The binder covered a largely helical surface of an XRE-family helix-turn-helix transcriptional regulator from Rhizomicrobium, where hydrophobic side chains lay among charged ones. A 91-residue minibinder, it met this surface mainly through helices 1 and 4.

Target: MNSTQKNENTMKSAQGSGSSTDRRKRSRVLDAEVGQSIRQHRKSAKMTLQGLADRLGIAYQQVQKYETGVNRVGAGRLMEIAEILNIPVSSFFETGHDPEGHSDGEAVLMGRQLLTTFMKIKDPQKRKSALTYIRTLAESE

Starting binder: SNEEKKRQLREVAFALMFIFFSLLSGEDISVEEIVSVIMSYVEKYKGNKPLVNILNRLIGEVKRSGGDKDEILLFLFRAIKRILREVRKLS

A model of the two together, with the target as the first chain:
């Protein structure tokens, strides 16, 4: 009978840094903000929860959890959503009525292409190698 | 000019998006590396005061995160949105 564990009130819990409430708050804030952006763009595309879920090959409840921030959207899944909605992945950082203008300079278009191309690399080790190489080139100047 | 300032804002926004998606993909980028990149842009574009203000705030937030990836991702997400809002103000 292992009753001794109940009597250790518990310096251990009091001295633990980083309360579960603090971690839950930070995690909820990020995921809620990303999820809100997904919902906003899905609605702008006039797509239902079921419609997006079908295209992703998942249950609509999972899409609902992404949009409310209950489940975190990974980078690969976020790219899939952008492809289905026919928007650049950078759109998830835009708010309001800022249209993608044809007047954007060549550097902005190249930056968009670079981000999109980078995100197509599925292998994390290859992504890390690509980032290191780009950093090395930038630092050699 | 407003066009040059918009170009600078967009360049930095995409650089920060690259860091954001790298971290979200599971890559390990240290606080020191992130701060170093941001500080290089602060120096490079010191005449763009709205951009510098956003980046200095982000540097402080990232340093205070203590390496917490969720906090860093949140601060990057918000900073990128602030930068793109500045682009709209100049349009």
């Amino acid at each position: 009978m292992n009753s001794t564990q109940k009597n250790e009130n518990t310096m251990k819990s009091a001295q633990g840094s980083g309360s579960s409430t603090d971690r839950r708050k930070r995690s909820r804030v990020l995921d809620a903000e990303v999820g809100q952006s997904i919902r906003q763009h899905r609605k702008s595309a006039k797509m239902t929860l079921q419609g997006l879920a079908d295209r992703l090959g998942i249950a609509y409840q999972q899409v609902q959890k992404y949009e409310t921030g209950v489940n975190r959207v990974g980078a690969g899944r976020l790219m899939e959503i952008a492809e289905i909605l026919n928007i650049p992945v950078s759109s998830f950082f835009e708010t309001g009525h800022d249209p993608e203008g044809h007047s954007d300079g060549e550097a902005v278009l190249m930056g968009r292409q670079l981000l999109t191309t980078f995100m197509k690399i599925k292998d994390p080790q290859k992504r890390k190698s690509a980032l290191t190489y780009i950093r090395t080139l930038a630092e050699s100047e | 000019s407003n066009e040059e300032k918009k170009r600078q804002l967009r360049e930095v926004a995409f650089a920060l998006m690259f860091i954001f998606f790298s971290l979200l993909s599971g890559e390990d980028i240290s606080v020191e590396e992130i701060v170093s990149v941001i500080m290089s842009y602060v120096e490079k574009y010191k005449g763009n005061k709205p951009l510098v203000n956003i980046l200095n705030r982000l540097i402080g937030e990232v340093k205070r995160s203590g390496g917490d990836k969720d906090e860093i991702l949140l601060f990057l997400f918000r900073a990128i949105k602030r930068i793109l809002r500045e682009v709209r103000k100049l349009s």

All structures and binding effects described here were computed, and none was measured. Each step altered the parent, the best design up to that point, and was judged against it.

## Step 1: R10Y/F77D

Binder R10 formed a salt bridge with target D104 and touched V108, while binder F77 lay against target E33, V34 and F93. For the R10Y/F77D variant, predicted binding deteriorated sharply, and no reliable pose emerged. A carboxylate in that mostly nonpolar site, beside a glutamate, was a plausible cause, although the substitutions were not separated.

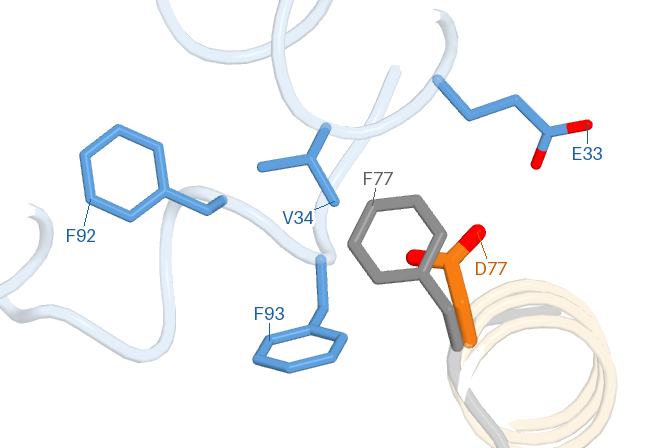
F77D on the parent's pose near target E33, V34, F92 and F93, with the old side chain gray, the new one orange and target residues blue. The close-ups each come from a single predicted structure, whose polar contacts are dashed; the description keeps to bonds found in a majority of the models.

## Step 2: L24V/K81N

L24 in helix 1 rested on target G74 and A75, and K81 in helix 4 on target F93. When L24V/K81N was modeled, the complex was destabilized. The binder sat differently, with V24 against target F118 and L131 and N81 grazing R112. Either shortened side chain could have loosened the original fit.

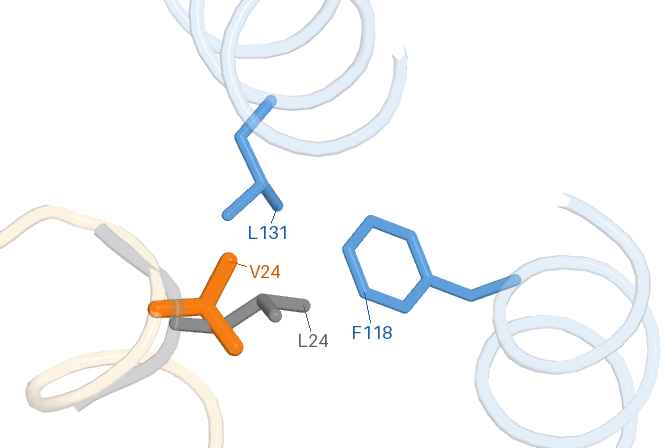
L24V with target F118 and L131, the parent overlaid on the new pose.

## Step 3: S25K/E27R

Binder S25 hydrogen-bonded to target R127, and the loop residue E27 touched target K128. Predicted binding after S25K/E27R worsened. Both new positive charges lay near R127, suggesting repulsion, and the salt bridge from binder E33 to target R135 disappeared.

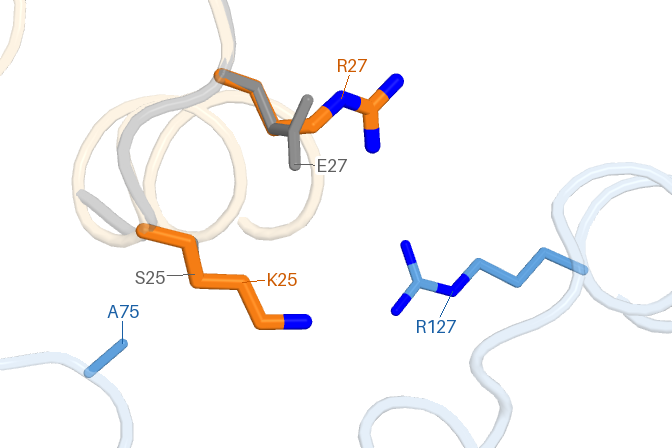
S25K/E27R with target A75 and R127, the parent overlaid on the new pose.

## Step 4: R78D

R78 in helix 4 formed a salt bridge with target E33. Carrying R78D, the binder was predicted to interact far more weakly than the parent. It had no dependable pose, probably because an attractive charge pair had become a repulsive one.

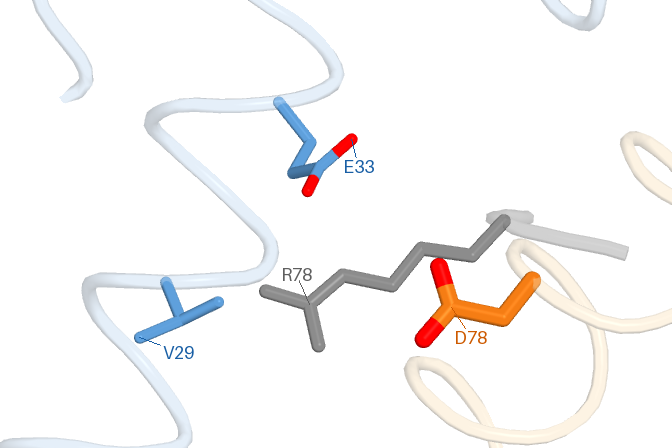
R78D beside target V29 and E33.

## Step 5: F14A

The ring of binder F14 lay among target S90, V108, G111 and R112. With F14A, computed binding declined. Alanine kept no consistent contact, its methyl group apparently too small to reach this patch.

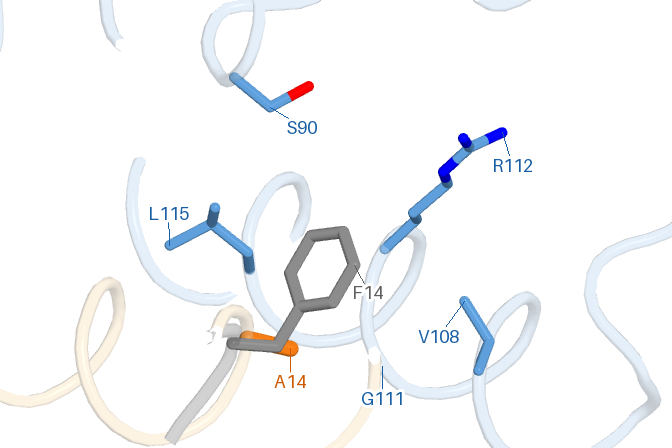
F14A with target S90, V108, G111, R112 and L115.

## Step 6: F18V

One helical turn along, binder F18 contacted target F118, L131 and I134. F18V was expected to improve binding, and became the parent. Valine only brushed L131, and binder R10 lost its salt bridge to target D104. The contacts did not explain the gain, though the larger ring may have been crowded.

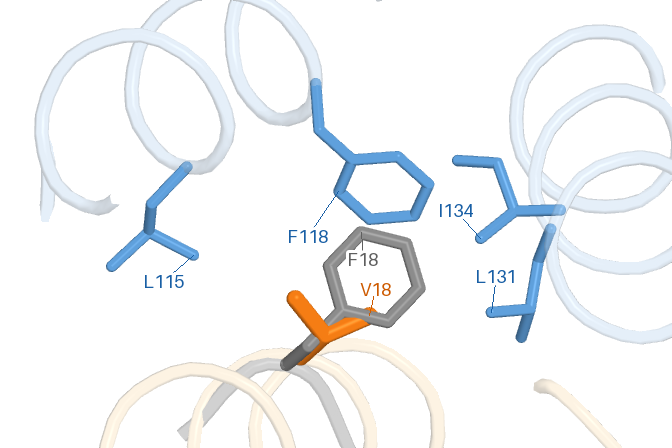
F18V among target L115, F118, L131 and I134.

## Step 7: S22A

S22 in helix 1 made only glancing contact with target F118. For the S22A variant, predicted binding improved, and the substitution was kept. Alanine nestled against target F118 and L131, and binder E27 gained contact with target R127. Alanine favors helices and probably suited these nonpolar neighbors better than a hydroxyl did.

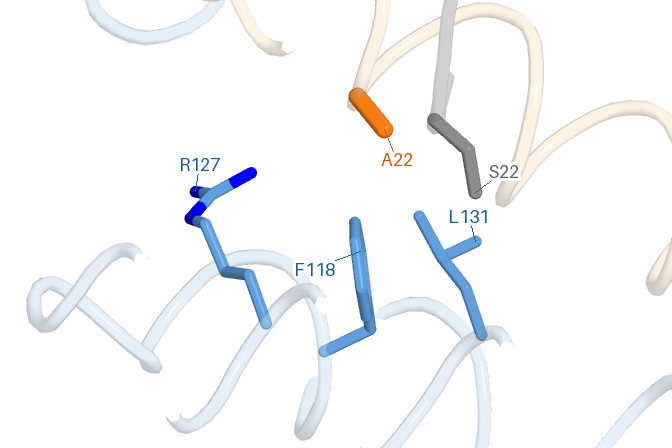
S22A near target F118, R127 and L131.

## Step 8: D70K

D70 in helix 4 hydrogen-bonded to target S27 and paired with target R72. When D70K was modeled, the complex was strongly destabilized. Lysine kept the hydrogen bond and found target D31, but placed a positive charge near R72. The new salt bridge apparently could not offset that reversal.

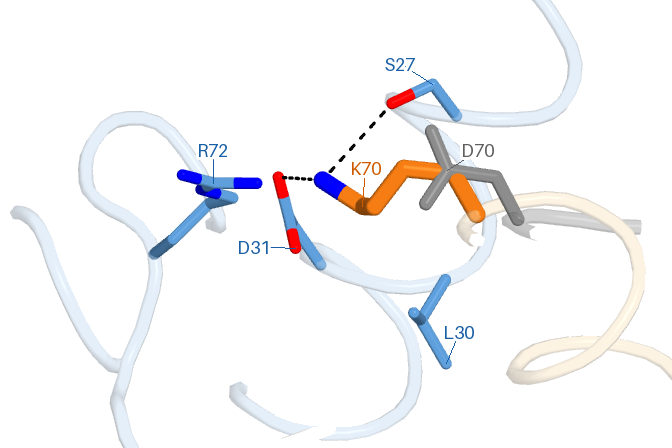
D70K with target S27, L30, D31 and R72.

## Step 9: S36G

S36 in helix 2 hydrogen-bonded to target R135. Predicted binding after S36G remained comparable, and the parent was retained. Glycine scarcely reached R135, suggesting that the hydrogen bond had contributed little.

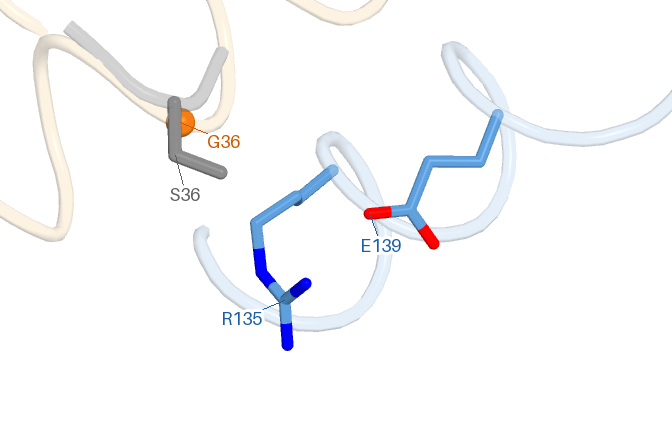
S36G near target R135 and E139.

## Step 10: M17Q

M17 in helix 1 fitted against target S90, F93 and L115. Carrying M17Q, the binder formed a much weaker modeled interaction than the parent. Glutamine touched the same residues, but binder V18 and A22 lost contact with target I134 and L131, respectively. Burying a polar amide in place of a thioether was probably costly.

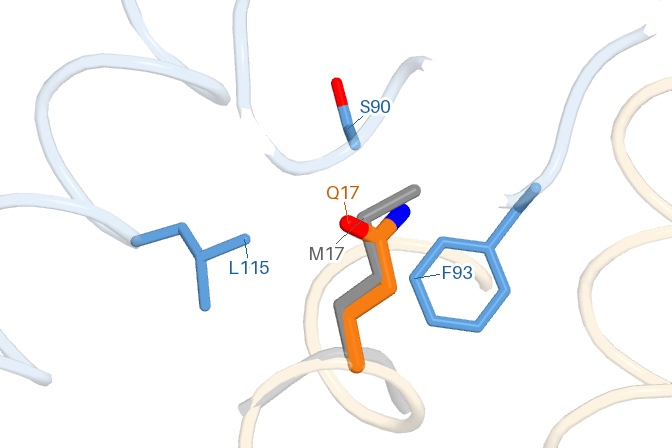
M17Q against target S90, F93 and L115.

## Step 11: F21A/E27F

Binder F21 occupied a pocket of target A75, L78, V89, F93, L115 and M119, while binder E27 leaned on target R127. With F21A/E27F, computed binding fell steeply, and no pose could be trusted. Emptying the pocket was the likelier cause, but neither substitution was tested alone.

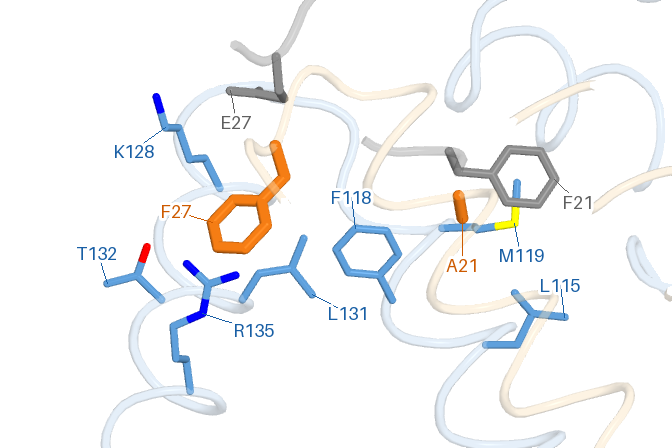
F21A/E27F with target residues including L115, F118, M119, K128 and L131.

## Step 12: M17S

The parent still had M17 against target S90, F93 and L115. M17S was expected to weaken binding greatly. Serine reached only L115. Together with the glutamine result, this suggested that the site needed both length and nonpolar character.

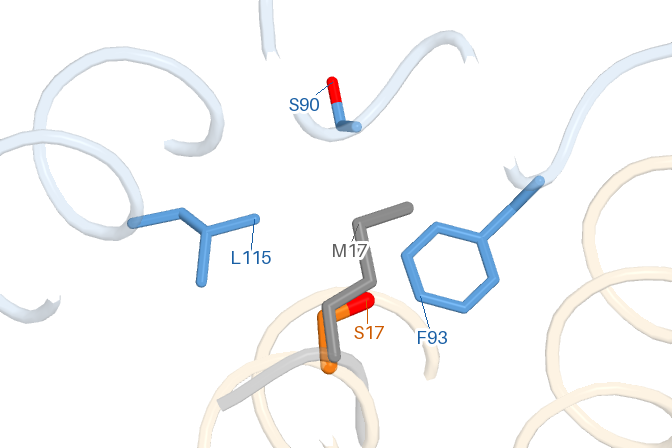
M17S with target S90, F93 and L115.

## Step 13: E27L/L84Y

Binder E27 touched target R127, and L84 in helix 4 touched target F93. For the E27L/L84Y variant, predicted binding deteriorated markedly. Leucine stayed on R127 and tyrosine spread across target S90, F93 and E94, but the pose shifted and binder M17, V18 and A22 each lost packing. Tyrosine's bulk may have displaced helix 1, although the lost negative charge could also have mattered.

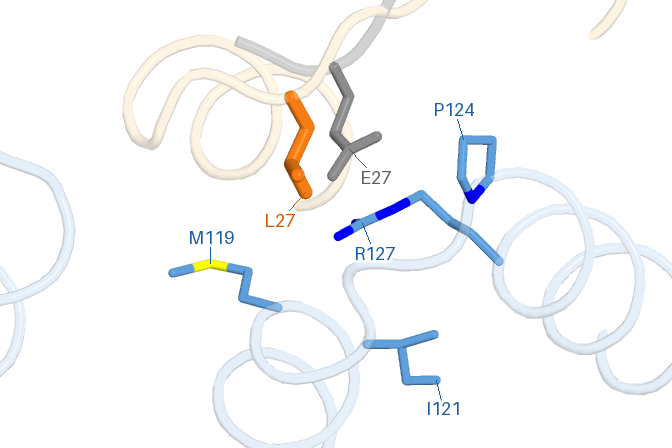
E27L near target M119, I121, P124 and R127.

## Step 14: R10N/F14Y

In this parent, binder R10 touched target V108, and binder F14 lay on target G111, R112 and L115. When R10N/F14Y was modeled, the complex was stabilized, and both substitutions were carried forward. N10 still met V108. Y14 kept the ring's contacts, added target V108 and hydrogen-bonded to target S90. That bond offered a reasonable explanation, but its share could not be separated from that of N10.

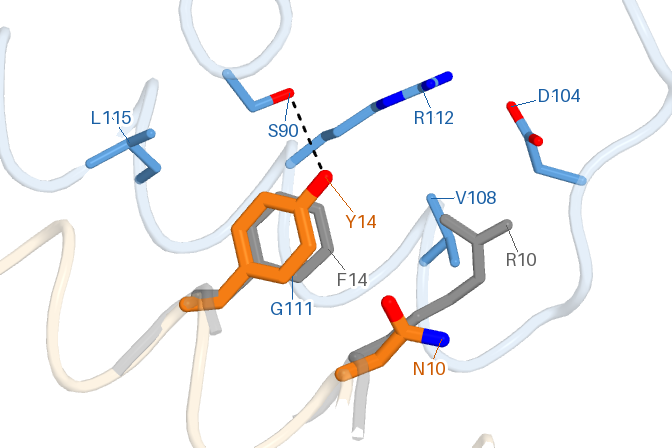
R10N/F14Y with target S90, D104, V108, G111, R112 and L115.

## Step 15: F20W/D28E

Binder F20 rested on target F93, whereas the loop residue D28 had no lasting target contact. Predicted binding after F20W/D28E was about the same, and the pair was not adopted. Tryptophan extended to target V34 and L78, while E28 remained unengaged. There seemed to be room for a larger ring, without evident benefit.

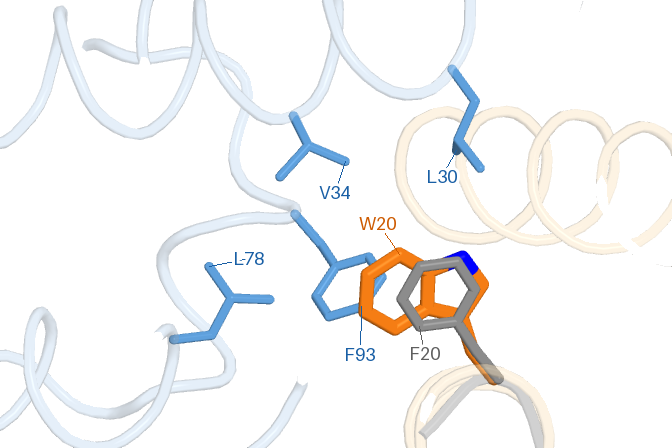
F20W among target L30, V34, L78 and F93.

## Step 16: Y41F

Y41 in helix 2 lay against target A138. Carrying Y41F, the binder roughly matched the parent in predicted binding and did not replace it. Phenylalanine touched target L137 as well as A138, and the hydroxyl appeared dispensable.

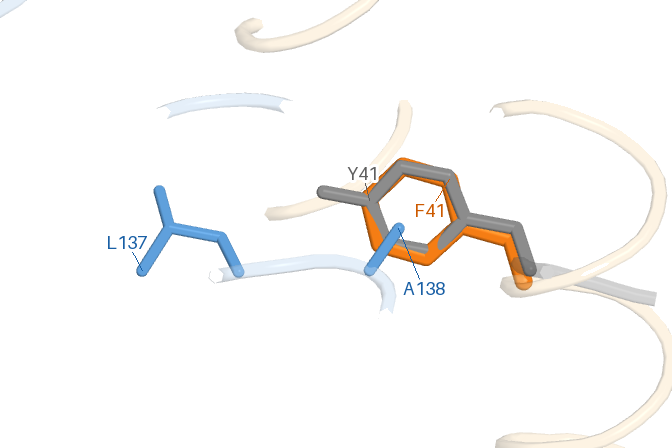
Y41F beside target L137 and A138.

## Step 17: I80M

I80 in helix 4 pressed on target F93. With I80M, computed binding worsened. Methionine still met F93, but binder Y14 lost target L115 and binder R88 lost its salt bridge to target E94. A flexible chain may have supported the interface less well than branched isoleucine.

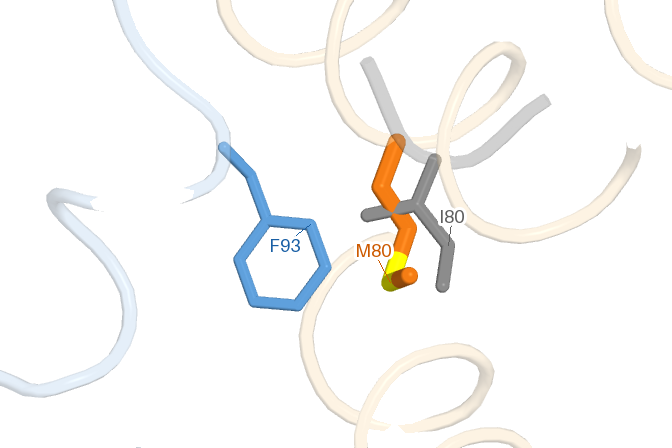
I80M against target F93.

## Step 18: I80R

Binder I80, retained in the parent, again provided the contact with target F93. I80R was expected to weaken binding severely. No credible pose was found, probably because a long, charged side chain could not be accommodated in this compact hydrophobic site.

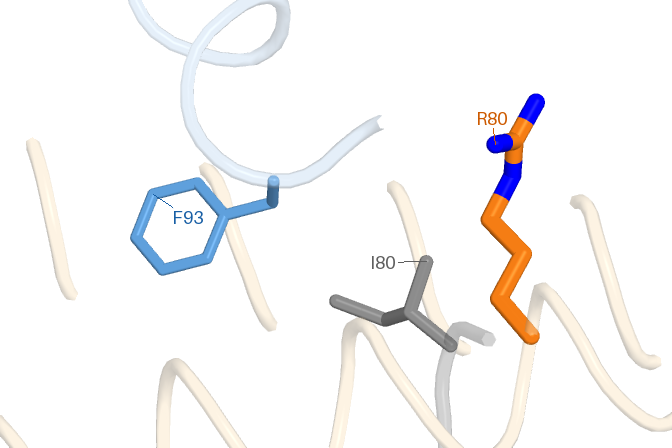
I80R beside target F93.

## The resulting design

The best design came from step 14 and carried R10N/F14Y/F18V/S22A. Its predicted binding was far better than that of the starting binder, and its interface was modeled with confidence.

Final binder: SNEEKKRQLNEVAYALMVIFFALLSGEDISVEEIVSVIMSYVEKYKGNKPLVNILNRLIGEVKRSGGDKDEILLFLFRAIKRILREVRKLS

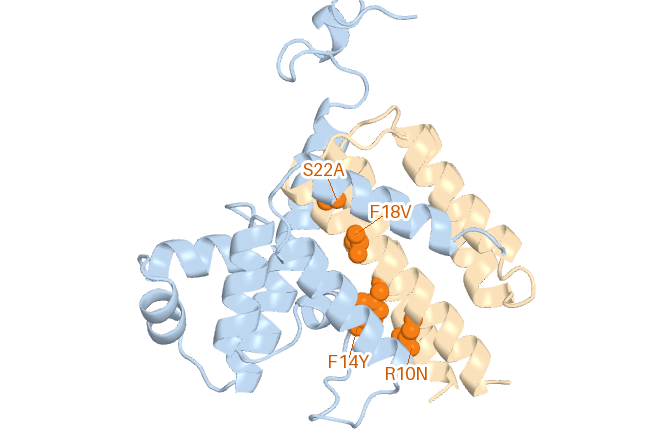
The final complex, with the target pale blue, the binder pale orange and the side chains changed from the start as orange spheres.

## What the predictions favored

The predictions favored a hydrophobic core around target F93 and L115, carried by binder M17, F21, F77 and I80, with F20 and L84 alongside. Position 17 needed a long nonpolar side chain, and position 80 did best with isoleucine. Rings at 21 and 77 and leucine at 24 and 84 seemed worth keeping, although each was changed only as part of a pair. Binder position 14 called for an aromatic ring, with tyrosine able to bond to target S90 and favored in combination with N10. Facing target F118 and L131, modest nonpolar residues did best: valine at 18 and alanine at 22.

Around this core, the models preferred complementary charges, with binder D70 opposite target R72 and binder R78 opposite target E33. Binder positions 36 and 41 tolerated the changes tried, as did 20 and 28 together. The changes to avoid were polar or charged groups in the core, reversal of those salt bridges, and added positive charge near target R127.